A binder for this site on SigS, an RNA polymerase sigma factor from Cytophagales, faces a mixed chemical problem: the helical surface carries hydrophobic side chains among many lysines, and covering the former risks stripping water from the latter. All structures and outcomes here come from a structural model, so they are plausible predictions that no experiment has checked.

Target sequence: MSVSKNKGKGLSDEECWQRCCQGDEKAFFYIHERYRVQLFGIAYAMTKKEDVAQDILQEVFVKIHQKSKENYQVQSIKGLLIDMTKKLSLNAISKAKREQEVFAEYKQGQKNVAVNDGAYNIKKKEFFGRLKKVLSPTQLRILNQKQLGYSQKEMAEKNNSKVTTVKTHLRDAKKNIKDIKKEIF

Starting minibinder, 65 residues: MKITKEEFIDDLKIILKGFLKNPDNLSSEERIFYNILILIFEYFDDIPDGDPELAELFEKLYRKL

A model of the two together, with the target as the first chain:
């Protein structure tokens, strides 16, 4: 069920996208305004440079506009926008700072574990424990790689597996997470 | 798995607020955990339809990771 969350007069993402594919520039503007802030936040968090993040965001929307002209079918326009933003951000990091980002990630793994609020530690431990019960170590690694912006081909290479295996792991992981949430409600 | 949607959202807020108090002290496992929380928020968009506090907390998480 898609619910419009912005000033697009109640149009769902699906309805907006179908109108974009029909050449409706106003519908494209609604998609743009719905997501540009979130996408900028993702790009900035990954690249740490405002000008690079703005360039990435511009490129994402140029590419999405081209896909609408091709009548490209999407399951989730939000998911596509996020995936594209992460991929472009990763490419920007790889060209400019890949060794620094690798060292920063490695050194962060050596930082002290915070031991603070009892409620925080209990809730964090419970939630992470639930994820580990329904997600294999391989699935956790693949989901982490996806969040970092790697393509499925890149994930297959990093895990010494086939792309079809990565696709299966991603679909199973998404299903397992959704099943947990359905049992919550 | 016996919590309501409201309790689940409250738990996420507790977790995110706790992270933001000490964002520099993450183990490798904790970093993977928070990356997966971001993924849940981004791709499994069931969680906070119209909850501006949760959205702000995830934006802050994005900026700190």
């Amino acid at each position: 069920m898609s619910v419009s969350k912005n000033k697009g007069k109640g149009l769902s993402d699906e309805e907006c996208w179908q109108r974009c594919c029909q050449g409706d520039e106003k519908a494209f503007f609604y998609i743009h305004e719905r997501y540009r802030v979130q996408l900028f936040g993702i790009a900035y968090a990954m690249t740490k440079k405002e000008d690079v993040a703005q360039d990435i965001l511009q490129e994402v929307f140029v590419k999405i506009h081209q896909k609408s002209k091709e009548n490209y079918q999407v399951q989730s326009i939000k998911g596509l926008l996020i995936d594209m933003t992460k991929k472009l951000s990763l490419n920007a990091i790889s060209k400019a700072k890949r060794e620094q980002e690798v060292f920063a990630e490695y050194k962060q793994g050596q930082k002290n574990v915070a031991v603070n609020d009892g409620a925080y530690n209990i809730k964090k431990k419970e939630f992470f424990g639930r994820l580990k019960k329904v997600l294999s170590p391989t699935q956790l690694r693949i989901l982490n790689q996806k969040q970092l912006g790697y393509s499925q081909k890149e994930m297959a290479e990093k895990n010494n597996s086939k792309v079809t295996t990565v696709k299966t792991h991603l679909r199973d992981a998404k299903k397992n997470i959704k099943d947990i949430k359905k049992e919550i409600f | 798995m016996k919590i309501t949607k409201e309790e689940f959202i409250d738990d996420l807020k507790i977790i995110l607020k706790g992270f933001l108090k000490n964002p520099d002290n993450l183990s490798s496992e904790e970093r993977i955990f928070y990356n997966i929380l971001i993924l849940i928020f981004e791709y499994f968009d069931d969680i906070p339809d119209g909850d501006p506090e949760l959205a702000e907390l995830f934006e802050k998480l994005y900026r700190k990771l």

The starting binder engaged mainly through helices 1 and 2, which converged on target Phe127. Each step mutated the incumbent, meaning the best design so far.

Step 1, Asp45Leu, left predicted binding about the same. In the loop after helix 2, the aspartate had only grazed target Lys5 and Lys78, and leucine found no lasting partner, so there was probably little to lose. The pose shifted, bringing binder Glu30 against target Phe128, but the mutation was not kept.

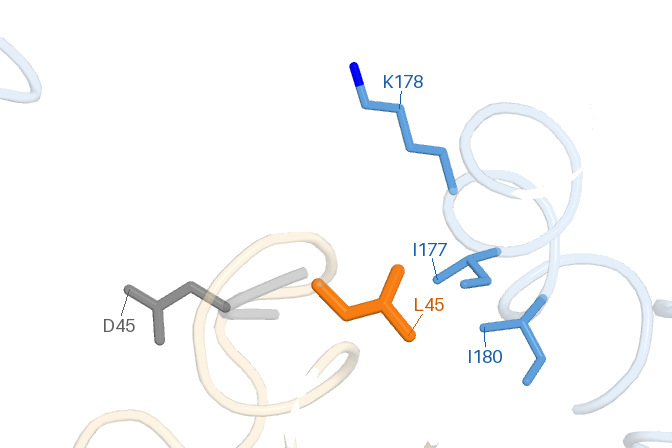
Asp45Leu with target Ile177, Lys178 and Ile180, the old binder overlaid on the new pose (old side chain gray, new orange, target residues blue). Dashes in these pictures mark polar contacts in a single prediction; a bond that most other predictions lack is treated as absent in the text.

Step 2 paired Phe19Val with Ile32His, and the modelled interaction got much weaker. Binder Phe19, in helix 1, had brushed target Tyr120, while Ile32, in helix 2, had rested on target Asn144. The variant could not be placed reliably. Lost hydrophobic surface is a plausible cause, but either mutation could be responsible.

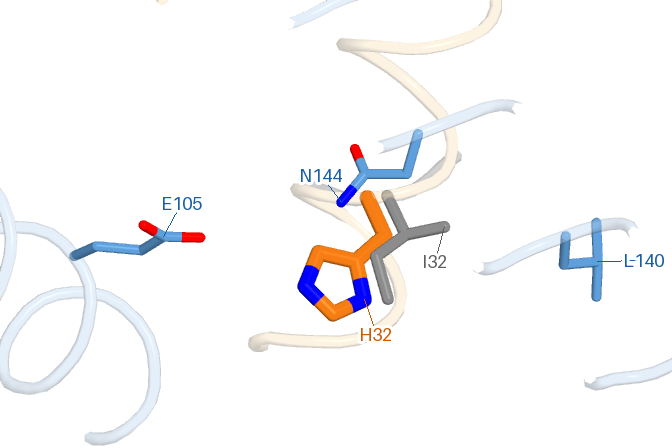
Ile32His with target Glu105, Leu140 and Asn144, the variant overlaid on the earlier pose.

Gly18Ile, in step 3, was predicted to impair binding. This helix 1 glycine had lain just within reach of target Tyr120. A branched side chain may not fit there, though no dependable pose emerged to confirm a clash.

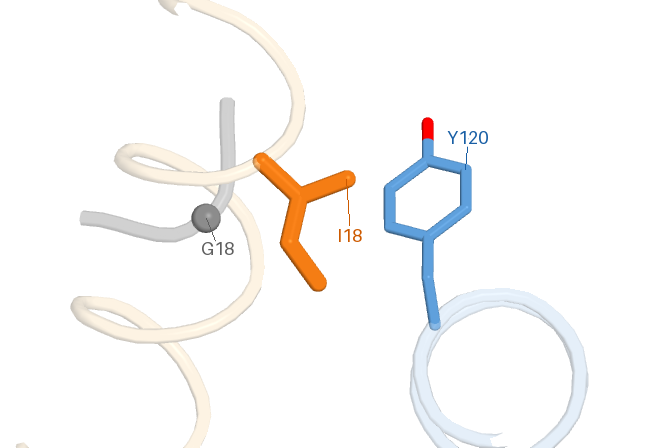
Gly18Ile with target Tyr120.

Step 4, Ile32Val, had a neutral predicted effect and was set aside. Valine still lay against target Asn144, suggesting that isoleucine's extra carbon was dispensable. Binder Lys2 also reached target Glu183, without evident benefit.

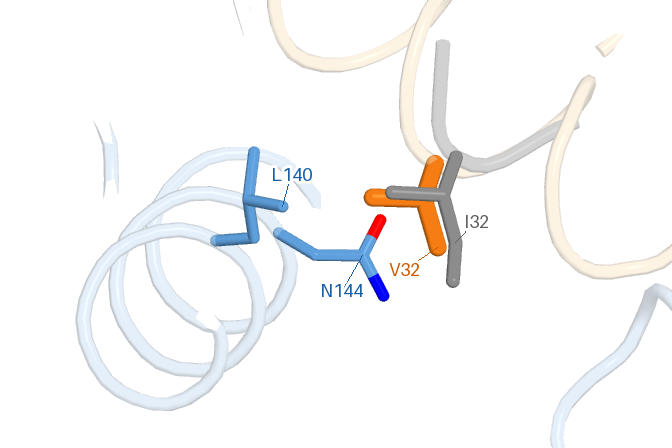
Ile32Val with target Leu140 and Asn144.

Step 5 combined Phe8Glu and Ile36Leu, giving what was expected to be a far weaker binder. Phe8, in helix 1, had covered target Phe127 and Ile184, and Ile36, in helix 2, had met target Leu140. The new pose was uncertain. Putting a carboxylate into a hydrophobic patch seems the likelier problem, but the mutations were not separated.

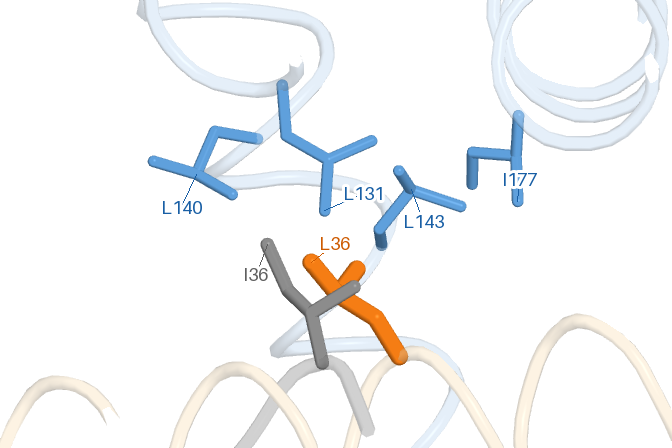
Ile36Leu with target Leu131, Leu140, Leu143 and Ile177.

For Phe8Val with Ile14Leu, step 6, the predicted effect was negative. Binder Ile14, also in helix 1, had fitted against target Ala119, Tyr120 and Lys123, and again the variant had no trustworthy pose. Both replacements were hydrophobic, so size or shape probably mattered at one or both positions.

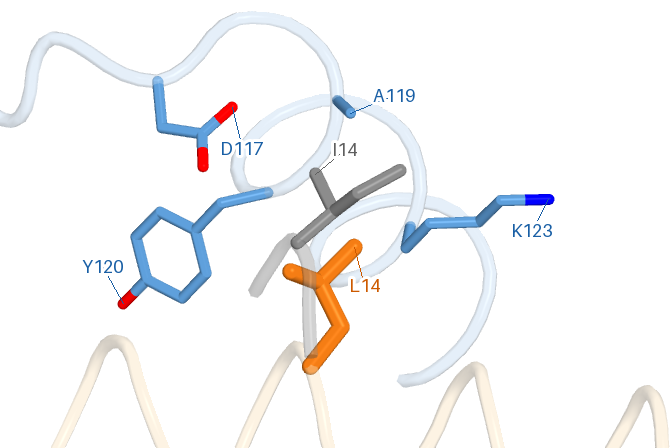
Ile14Leu with target Asp117, Ala119, Tyr120 and Lys123.

Step 7, Asp45Glu, made no real difference to the modelled interaction. The longer acid held no stable contact. As the binder moved, its Ile47 met target Phe185 and its Glu29 left target Phe128, perhaps an even trade.

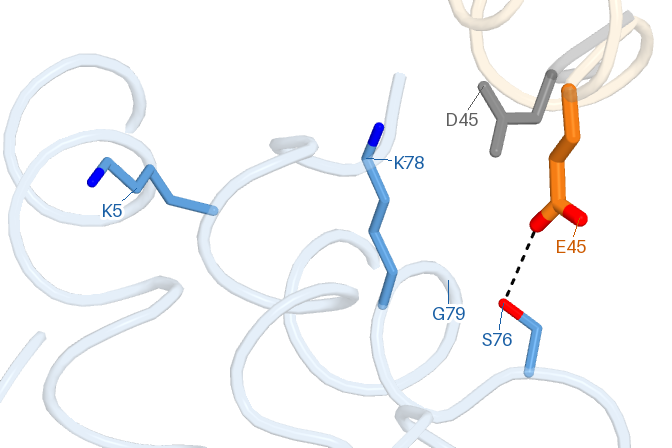
Asp45Glu with target Lys5, Ser76, Lys78 and Gly79.

With Glu42Ala in step 8, predicted binding held level. The helix 2 glutamate had leaned on target Ile82. In a shifted pose, alanine touched target Met46 and formed a backbone hydrogen bond to target Lys86, which may have offset the loss.

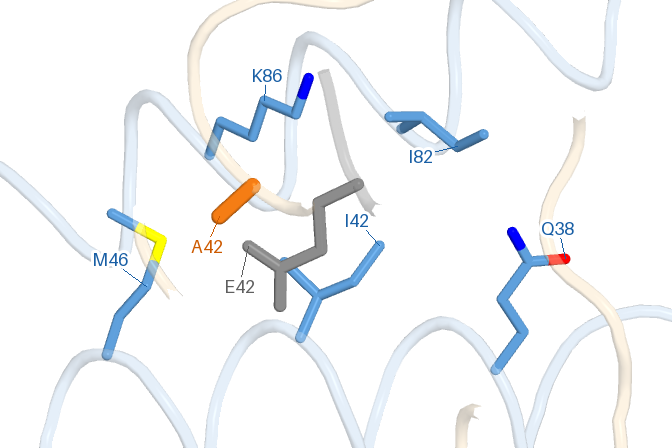
Glu42Ala with target Gln38, Ile42, Met46, Ile82 and Lys86.

Step 9, Asp24Glu plus Tyr62Met, was predicted to leave binding essentially unchanged. Binder loop position 24 had no regular partner before or after. In helix 4, methionine gave up the tyrosine's contact with target Gly41, which apparently contributed little. The starting design remained the incumbent.

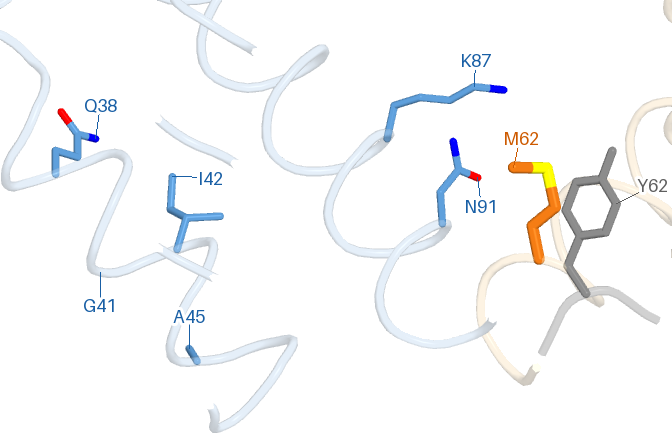
Tyr62Met with target Gln38, Gly41, Ile42, Ala45, Lys87 and Asn91.

Step 10 introduced Phe33Gln and Ile47Tyr, which together were predicted to improve binding. Phe33, in helix 2, had contacted target Lys124, Phe127, Phe128 and Leu131, whereas glutamine retained only Lys124 and Phe128. Position 47, in helix 3, had no persistent contact with either side chain.

The binder settled differently: its Leu37 reached target Phe128 and its Asp45 formed a salt bridge with target Lys178, while its Glu29 let go of target Phe128 and Lys132. A flexible polar side chain may suit the border between a lysine and an aromatic ring, but neither mutation can take sole credit. Both were carried forward.

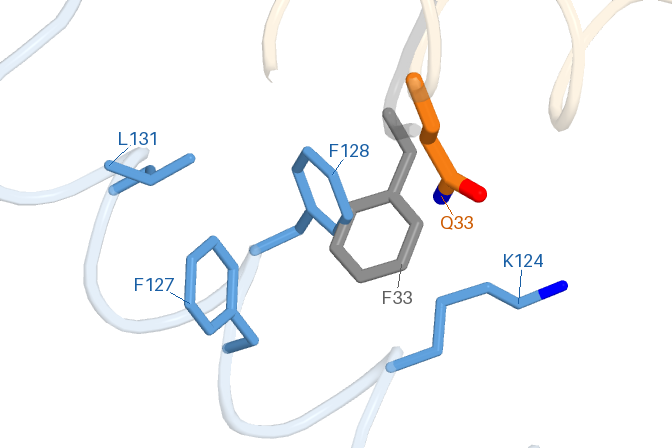
Phe33Gln with target Lys124, Phe127, Phe128 and Leu131.

Ile36Ala, step 11, was predicted to diminish binding. In the new incumbent, Ile36 nestled among target Phe128, Leu140 and Leu143, while alanine scarcely reached the leucines. The truncation probably left this hydrophobic patch underfilled, even though a shift brought binder Ile40 onto target Leu135.

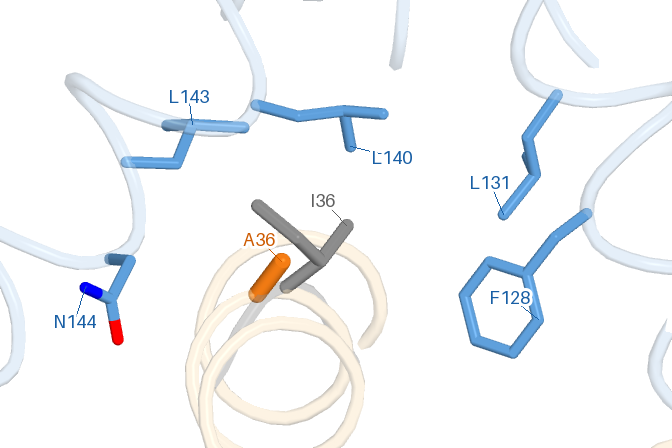
Ile36Ala with target Phe128, Leu131, Leu140, Leu143 and Asn144.

In step 12, Gln33Thr with Tyr43Leu weakened the modelled interaction. Threonine touched target Phe127 instead of Lys124 and Phe128. Near the end of helix 2, leucine kept the tyrosine's contact with target Ile177 but lost Lys174. Binder Ile36, Leu37 and Ile40 also slipped off target Leu140, Phe128 and Leu131, respectively. That lost hydrophobic packing plausibly outweighed contacts gained earlier in the helix.

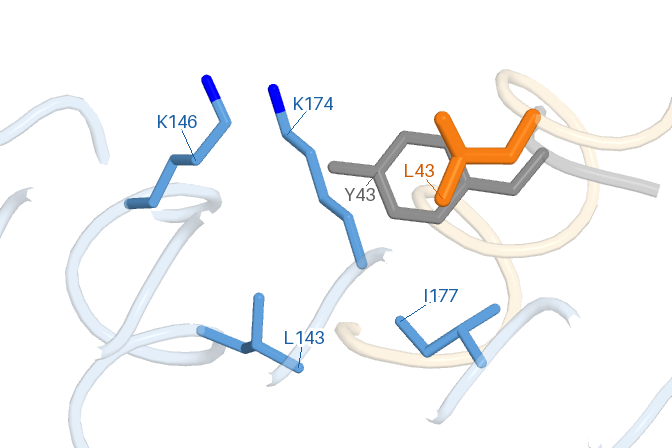
Tyr43Leu with target Leu143, Lys146, Lys174 and Ile177.

Step 13, Leu39Val, was predicted to boost binding. This helix 2 position sat against target Leu143 and Gln147 both before and after, but the pose changed. Binder Glu42 gained a salt bridge to target Lys146, Tyr43 lay against that same lysine, and binder Asn35 packed against target Asn144. Meanwhile, the binder's N-terminus lost some contacts with target Ile184 and Phe185. The shorter valine may have let helix 2 seat more snugly, and it joined the incumbent.

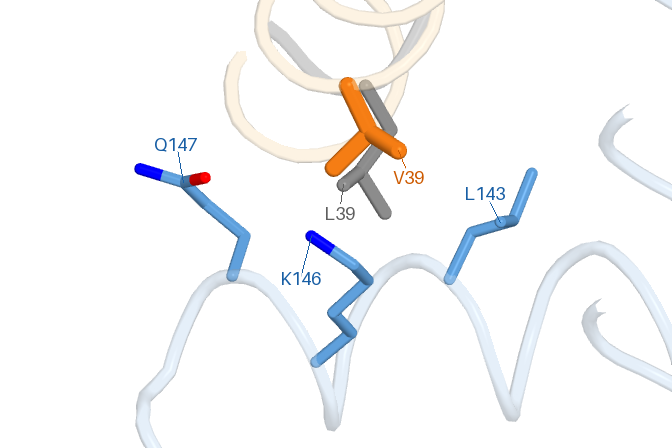
Leu39Val with target Leu143, Lys146 and Gln147, the old binder overlaid on the new pose.

Step 14, Ile40Val with Tyr43Ile, had a negative predicted effect. Valine held target Leu131 but no longer reached Ile177. Isoleucine contacted target Lys174, Ile177 and Lys178 but lost Lys146, and its backbone hydrogen bond went to target Lys181 instead of Lys178. The salt bridges from binder Glu42 and Asp45 also broke as the pose moved, suggesting that the smaller side chains unsettled this end of helix 2.

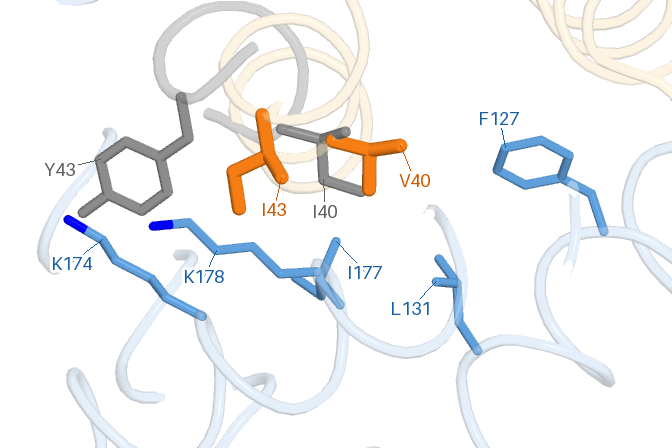
Tyr43Ile and Ile40Val with target Phe127, Leu131, Lys174, Ile177 and Lys178, the old binder overlaid on the new pose.

The step 15 variant, Tyr43Ile with Leu61Met, was expected to be a much weaker binder. The pose shifted, and position 43 again lost target Lys146 and the backbone hydrogen bond to target Lys178. Position 61, in helix 4, had no steady partner in either form. The shared Tyr43Ile is a suspect in steps 14 and 15, but it was never tested alone, and the contacts do not explain the larger drop here.

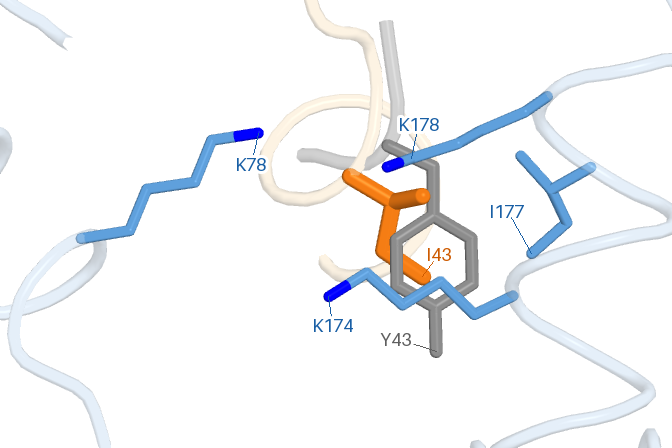
Tyr43Ile with target Lys78, Lys174, Ile177 and Lys178, the old binder overlaid on the new pose.

Step 16 repeated Asp45Leu, and the modelled interaction became far weaker. The aspartate now had a salt bridge to target Lys178, which leucine could not replace. In the altered pose, binder Glu42 and Tyr43 left target Lys146 and Tyr43 lost its backbone hydrogen bond, although the N-terminal contacts returned. A mutation that was harmless in step 1 had become costly, probably because the aspartate had since acquired a partner.

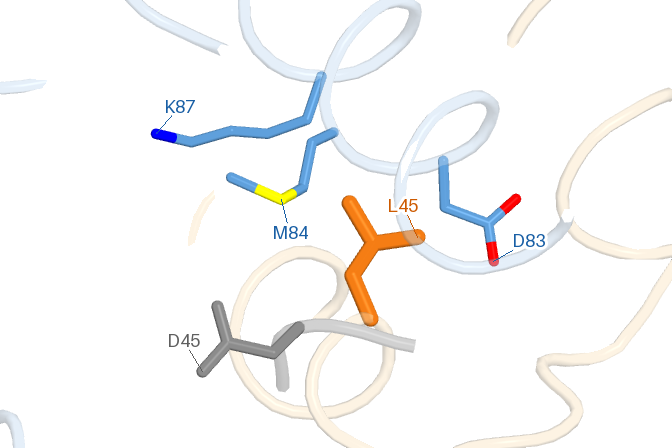
Asp45Leu with target Asp83, Met84 and Lys87, the old binder overlaid on the new pose.

The best design was therefore the one from step 13, carrying Phe33Gln, Leu39Val and Ile47Tyr. It was predicted to bind far better than the start, with a confidently modelled interface.

Final sequence: MKITKEEFIDDLKIILKGFLKNPDNLSSEERIQYNILIVIFEYFDDYPDGDPELAELFEKLYRKL

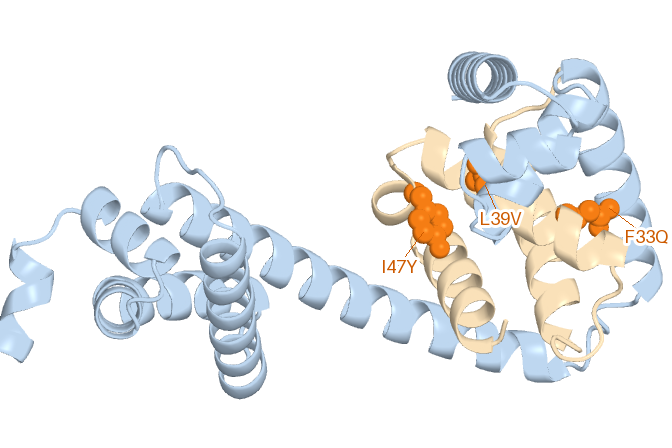
The final complex, with the target pale blue, the binder pale orange and side chains that differ from the start as orange spheres.

For this target, the predictions favor a well-filled hydrophobic center. That means an aromatic binder Phe8 against target Phe127, Ile184 and Phe185, with bulky aliphatic residues at binder positions 15, 36, 37 and 40 covering target Phe127, Phe128, Leu131, Leu140 and Ile177. Bigger was not always preferred: valine beat leucine at binder position 39, and glutamine at 33 was favored when it arrived with Tyr47.

Around that center, the predictions favor acids facing the lysines. Binder Asp11, Glu30, Glu42, Asp45 and Asp46 paired with target Lys123, Lys124, Lys146, Lys178 and Lys181, respectively, with the most direct support for Asp45. Binder Tyr43, spanning target Lys146, Lys174 and Ile177, also looks worth keeping. On the binder, the models argue against isoleucine at 18, alanine at 36 and leucine at 45 once its salt bridge has formed. From paired mutations only, they also discourage replacing the aromatic rings at 8 and 43, or combining Phe19Val with Ile32His.